Q: The target is a type II toxin-antitoxin system VapC family toxin from the Rhizobium/Agrobacterium group.

Target sequence: MTLVIDASITASWLLPDEQSAGGQAWFTKTLRQGAAVPAIWQYEVRNILRICEKRGRLGPVGIVKALETLASLPIVTASMEGWDHIMWLSARHTLTIYDAAYLELALRVDGQLATFDRALAAAAQANGVLACV

Starting minibinder: SQAEKDAQEDALFATMQDYVMAHMKAAEGEEGAKAKAKELLEKILEMVKAQELSQKEEISIASIAKLGDDEELTAQFEEIAKQ

Computed backbone of the complex, before any changes:
Amino acid sequence: MTLVIDASITASWLLPDEQSAGGQAWFTKTLRQGAAVPAIWQYEVRNILRICEKRGRLGPVGIVKALETLASLPIVTASMEGWDHIMWLSARHTLTIYDAAYLELALRVDGQLATFDRALAAAAQANGVLACV
Amino acid sequence: SQAEKDAQEDALFATMQDYVMAHMKAAEGEEGAKAKAKELLEKILEMVKAQELSQKEEISIASIAKLGDDEELTAQFEEIAKQ
Repeated sequence: MTLVIDASITASWLLPDEQSAGGQAWFTKTLRQGAAVPAIWQYEVRNILRICEKRGRLGPVGIVKALETLASLPIVTASMEGWDHIMWLSARHTLTIYDAAYLELALRVDGQLATFDRALAAAAQANGVLACV
Repeated sequence: SQAEKDAQEDALFATMQDYVMAHMKAAEGEEGAKAKAKELLEKILEMVKAQELSQKEEISIASIAKLGDDEELTAQFEEIAKQ
């Protein structure tokens, strides 16, 4: 079963002030079986790190080390497909296009979606693809 | 048993997360974090030697071990992953 993981969970592994039992469980599962992400994840995780830097939570060296750590993890980026389905899911569940891309990927690969975002989690559960630890 | 194997792998990957966090704390200049990260990586190496992991898992672990910039430890993880 393919694990699809969002940027907020990924970022929690890199930020000392965001450690949680939930994030630890997804880290373990990702290392054991790998994970897939939509292409937008690449932008979202980098944006999170940049925001953290501007807010003083992470230094420039920390950015470099966080990106090196991400590159070492067994995460593969899926191609962006299914634009009609993304638009439909976005409208049906009142999701941003970015969140709908995650849900679309999970459905397309018959996988499960891990997320800290409550709206995306609810949409994933409604579609039978919410990951459980 | 499979349950014992699963528990050993869970402990290994929990230790891997501790290592990544120590690595990130060291990048932020926390005192003692660099030494802790090395200690954790040495512990991970012994756990990997004691377990039957898939080649995919061993390659992923070796990739993460390289973050520590310890050539001798990195070589040991890479040698394990080649087998």

All structures and effects on binding discussed here are computed predictions, not laboratory measurements.

What does the binder mutation Q17Y do?

A: It is predicted to improve binding greatly, and this mutant becomes the working design. On helix 1, Q17 touches target Q24 and F27. Tyrosine keeps both, reaches W13, Q19 and G23, and hydrogen-bonds to the S20 backbone. Its ring probably fills the site better while its hydroxyl anchors it.

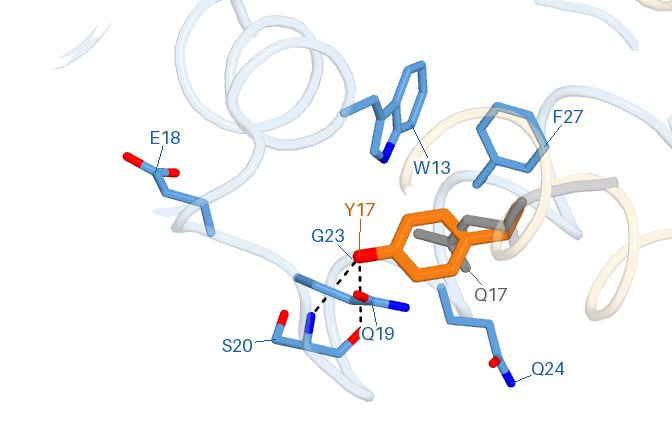
Q17Y, with the old side chain gray, the new orange, and target W13, E18, Q19, S20, G23, Q24 and F27 blue. These views use one predicted model apiece and draw its polar contacts as dashes; the discussion ignores those that don't recur across predictions.

Q: How does E9K+F13Y fare?

A: It ranks better, so both mutations are kept. Lysine replaces a salt bridge to target R32 with a like charge, while tyrosine covers target T28, L31 and R32 just as phenylalanine does. These contacts don't explain the gain, though new hydrogen bonds from binder A14 and Y17 may contribute.

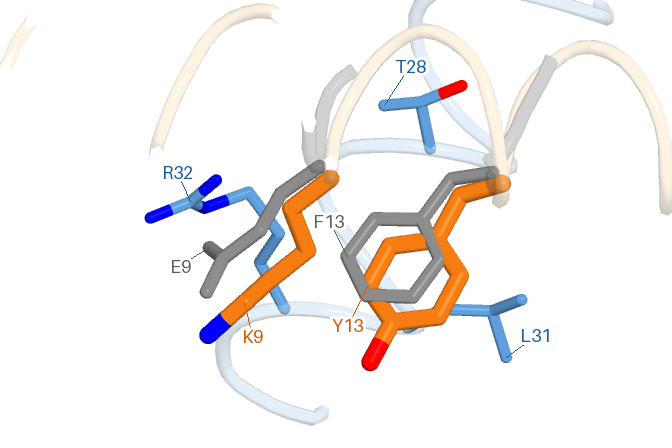
E9K+F13Y beside target T28, L31 and R32.

Q: What about V20L+M24E+K25H?

A: Predicted affinity falls sharply. Along helix 1, residue 20 moves from target F27 to W13, residue 24 loses target G62, K65 and A66, and residue 25 loses its hydrogen bond to target Q19. Putting a charge in methionine's packing site is a plausible cause, but no mutation is isolated.

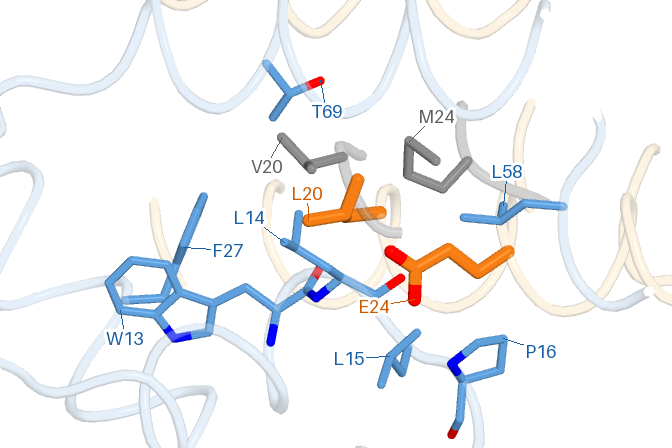
V20L+M24E near target W13, L14, P16 and F27.

Q: And E28W+I64N+L67T?

A: This mutant ranks far worse, and its pose shifts. Tryptophan reaches target L15, P16, C52 and R57 but gives up glutamate's hydrogen bonds to the G59 and G62 backbone. On helix 3, the polar replacements let go of target L31, E68 and T69. Either loss could matter.

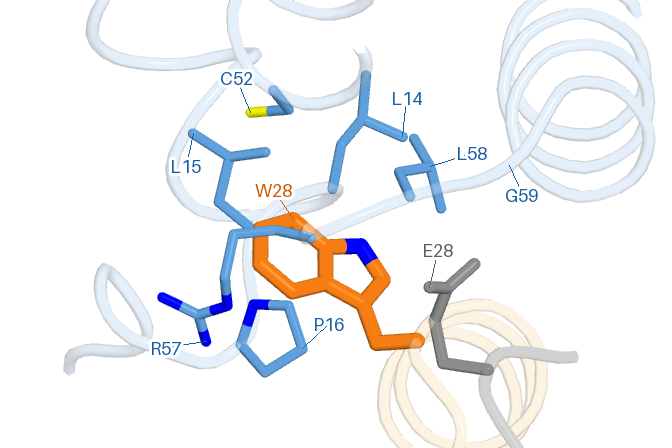
E28W among target L15, P16, C52, R57, L58 and G59.

Q: What happens with D6S+D10L+L67F?

A: It is predicted to bind more weakly. Both aspartates on helix 1 form salt bridges with target R32, which neutral replacements cannot do. Residue 67 keeps target E68 but loses T69. The missing charge pairs are a likely explanation.

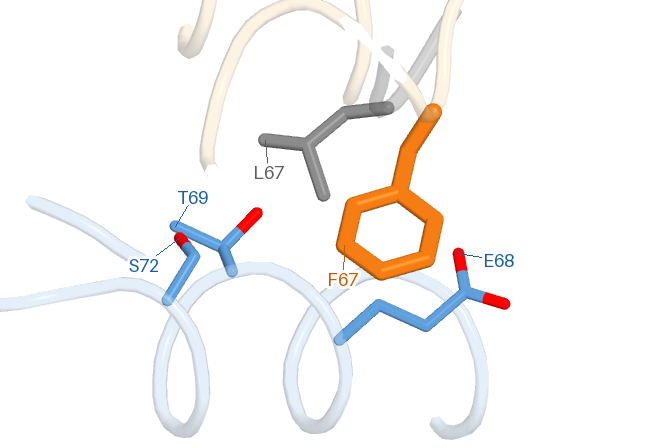
L67F beside target E68, T69 and S72.

Q: How does Y13F+I64F compare?

A: It ranks about level, so the working design stays. Residue 13 has the same neighbours without its hydroxyl. Residue 64 extends from target L31 to F27, S72 and L73, so extra contacts need not bring a better rank.

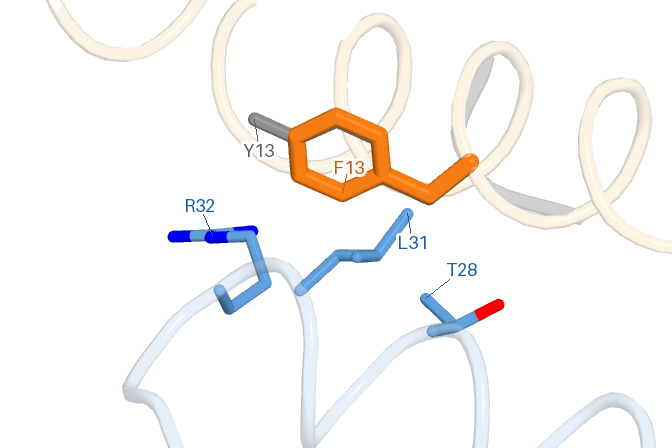
Y13F against target T28, L31 and R32.

Q: What does K66R do?

A: Predicted affinity is essentially unchanged. This helix 3 position stays positive, and neither side chain holds a lasting contact with the target.

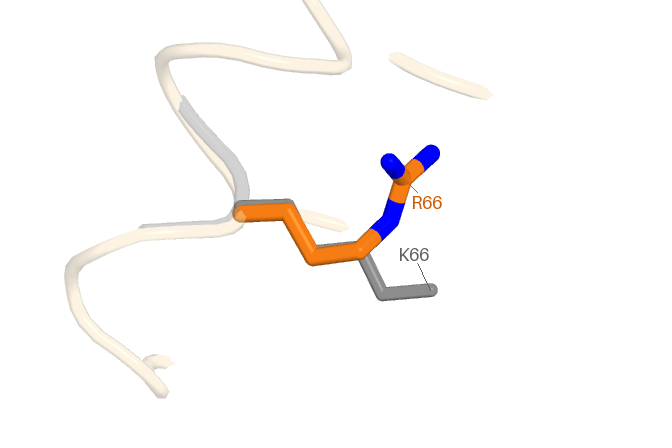
K66R, with no target residue near enough to draw.

Q: And Y13F+H23V+S60M?

A: It is superior by the score and becomes the working design. Residue 13 keeps its partners, and residue 23 still rests on target K65. On helix 3, methionine reaches target L31 and P74, where serine has no stable contact. That added hydrophobic packing may be responsible, though the three mutations arrive together.

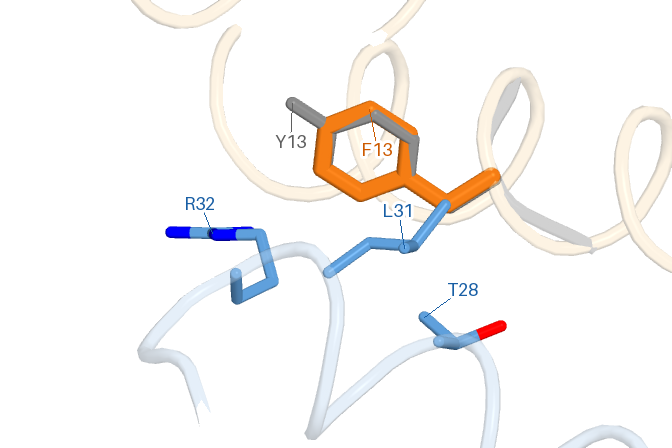
Y13F alongside target T28, L31 and R32.

Q: What comes of A14G?

A: The rank hardly moves, and alanine stays. Glycine gives up packing against target Q24 but keeps the hydrogen bonds to Q24 and T28, which use the binder's backbone and need no side chain.

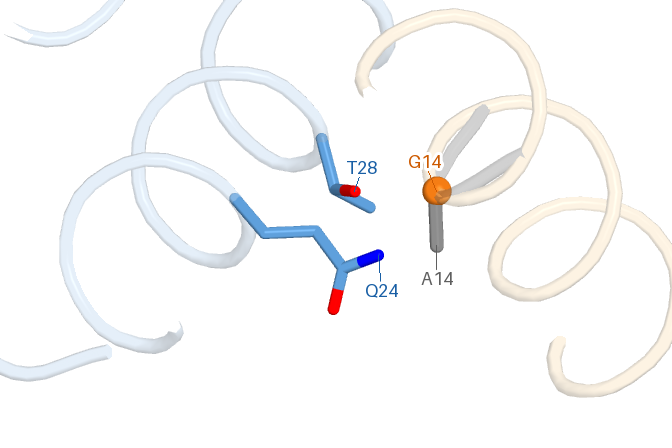
A14G next to target Q24 and T28.

Q: How about M21K+V48A+I64F?

A: It is far inferior by the score, with no reliable pose from which to read contacts. In the working design, M21 lies against target W13, L14 and Q19, a largely nonpolar patch that probably suits lysine poorly. V48A, away from the interface on helix 2, might loosen the fold. I64F is less suspect, having been tolerated earlier.

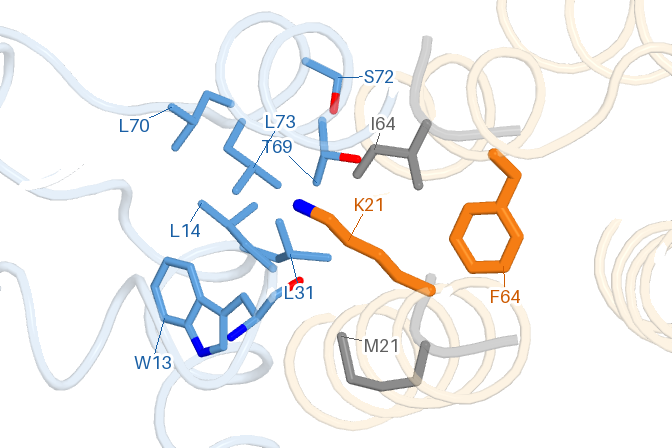
M21K+I64F laid onto the working design's pose, near target W13, L14, L31, S72 and L73.

Q: What does F13M+V20D do?

A: It is predicted to impair binding severely. Methionine retains phenylalanine's partners, while residue 20 trades packing against target F27 for a hydrogen bond to T69. That bond may not repay the cost of burying a carboxylate, although losing the ring at binder position 13 could also count.

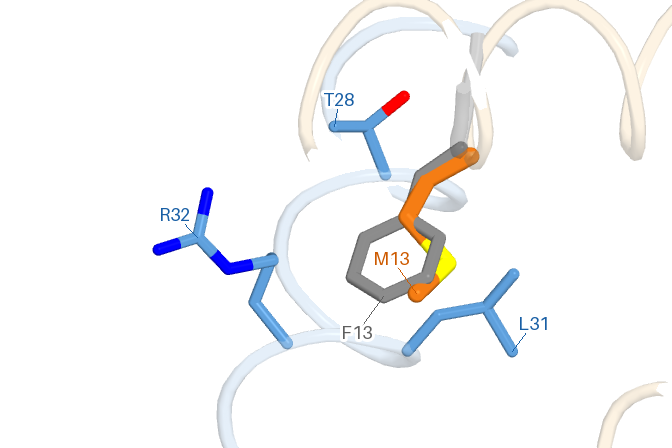
F13M beside target T28, L31 and R32.

Q: And K36E+E42K+I64F?

A: It ranks about the same and is not kept. The charge reversals on helix 2 lie outside the interface. F64 adds target F27 and S72, but binder V20, K25 and A27 each lose packing, perhaps offsetting the gain.

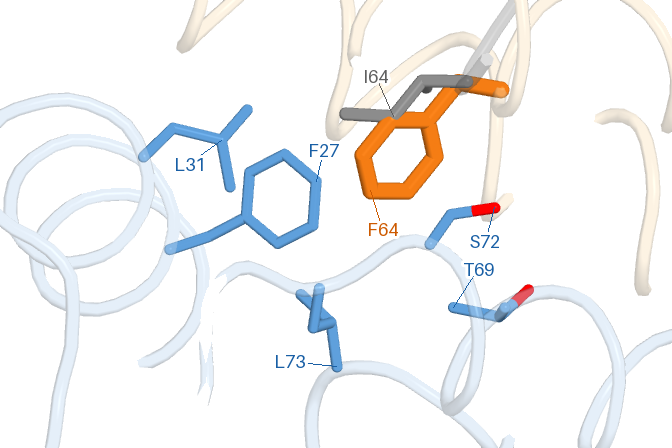
I64F among target F27, L31, T69, S72 and L73.

Q: How does K9E+Y17F+L67F fare?

A: It is predicted to bind much more weakly. E9 only grazes target R32, and F67 adds target S72. Without its hydroxyl, residue 17 loses the hydrogen bonds to the target backbone at S12 and S20, along with its Q19 contact. That loss fits the large effect of Q17Y, though the other mutations may share the blame.

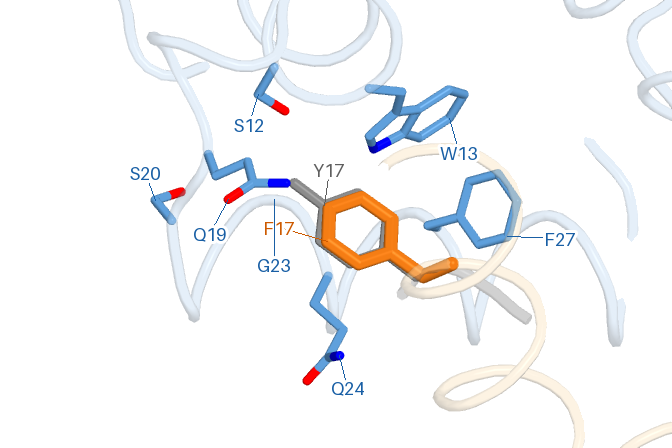
Y17F among target S12, W13, Q19, S20, G23, Q24 and F27.

Q: What about K9R?

A: Predicted affinity holds steady, and lysine is retained. Arginine likewise lies against target R32, leaving the same pairing of like charges.

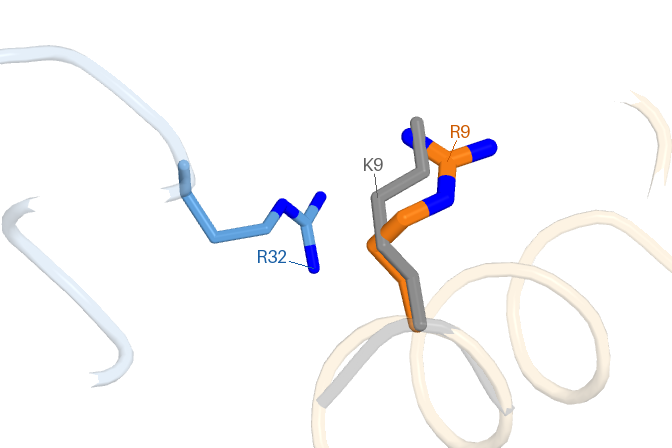
K9R next to target R32.

Q: What happens with L67G?

A: It is comparable by the score and is not adopted. Glycine keeps the backbone hydrogen bond to target K65 but loses leucine's packing against E68 and T69, suggesting that this packing contributes little.

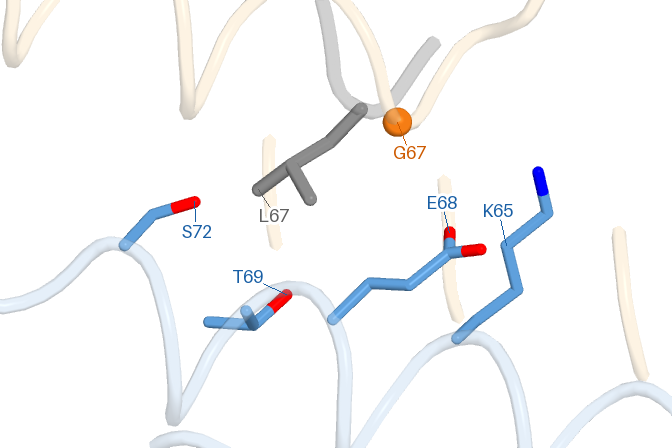
L67G near target K65, E68, T69 and S72.

Q: And D10A+A14E+Y17M?

A: This mutant ranks worse. Residue 10 loses target T28 and its salt bridge to R32, while residue 14 keeps target Q24 but loses its bond to T28. Methionine still touches target W13, Q24 and F27, yet lacks tyrosine's hydrogen bonds. These polar losses probably add up.

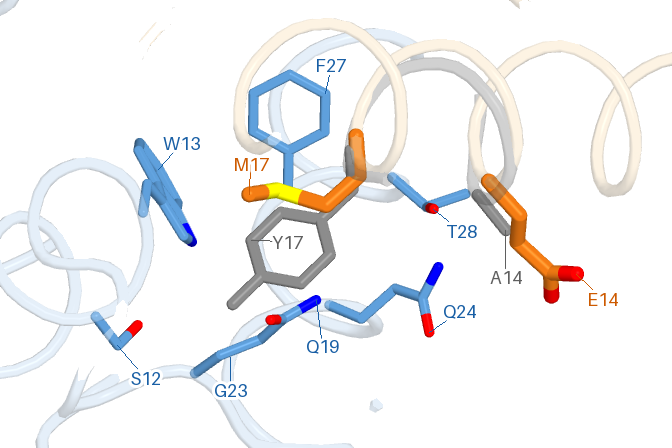
A14E+Y17M near target S12, W13, Q24, F27 and T28.

Q: What does K25H do alone?

A: It makes no appreciable difference to predicted binding, so lysine stays. Histidine preserves both the contact with target P16 and the hydrogen bond to Q19. This points to V20L or M24E as the likelier trouble in V20L+M24E+K25H.

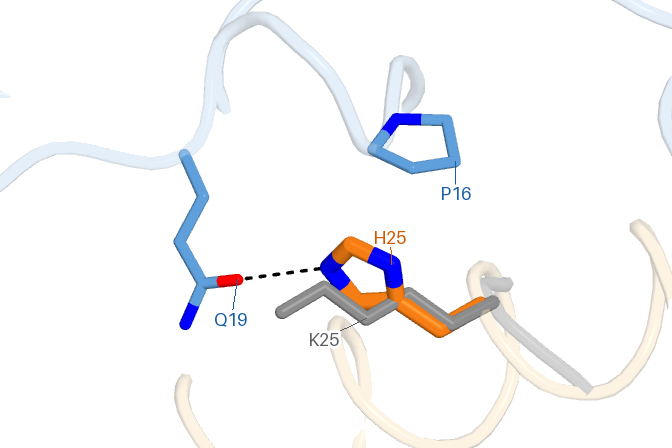
K25H beside target P16 and Q19.

Q: Which design ranks best overall?

A: The working design carrying E9K+Q17Y+H23V+S60M, with position 13 back to phenylalanine. It ranks far better than the start, and its interface is predicted with confidence.

Its sequence: SQAEKDAQKDALFATMYDYVMAVMKAAEGEEGAKAKAKELLEKILEMVKAQELSQKEEIMIASIAKLGDDEELTAQFEEIAKQ

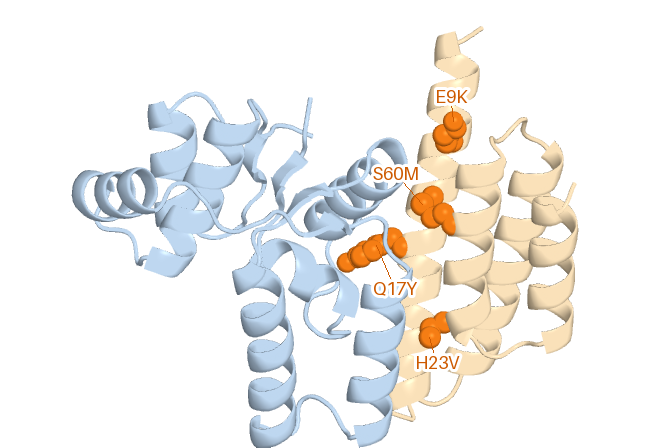
The whole final complex, target pale blue and binder pale orange, with side chains that differ from the start as orange spheres.

Q: What does this target want from a binder?

A: The predictions favor an interface carried mainly by helix 1. The clearest preference is tyrosine at 17, with its ring against target W13 and F27 and its hydroxyl bonded to the target backbone.

Evidence from combined mutations also favors hydrophobic binder residues at V20, M21 and M24, an aromatic ring at 13, aspartates at 6 and 10 facing target R32, and glutamate at 28 bonding to the target backbone. On helix 3, M60 and a hydrophobic residue at 64 cover the patch around target L31.

Binder positions 14, 25, 66 and 67 tolerate the single mutations tried. The changes to avoid appear to be placing charges at 20, 21 or 24, removing the acidic partners of target R32, and giving up the hydroxyl of binder Y17.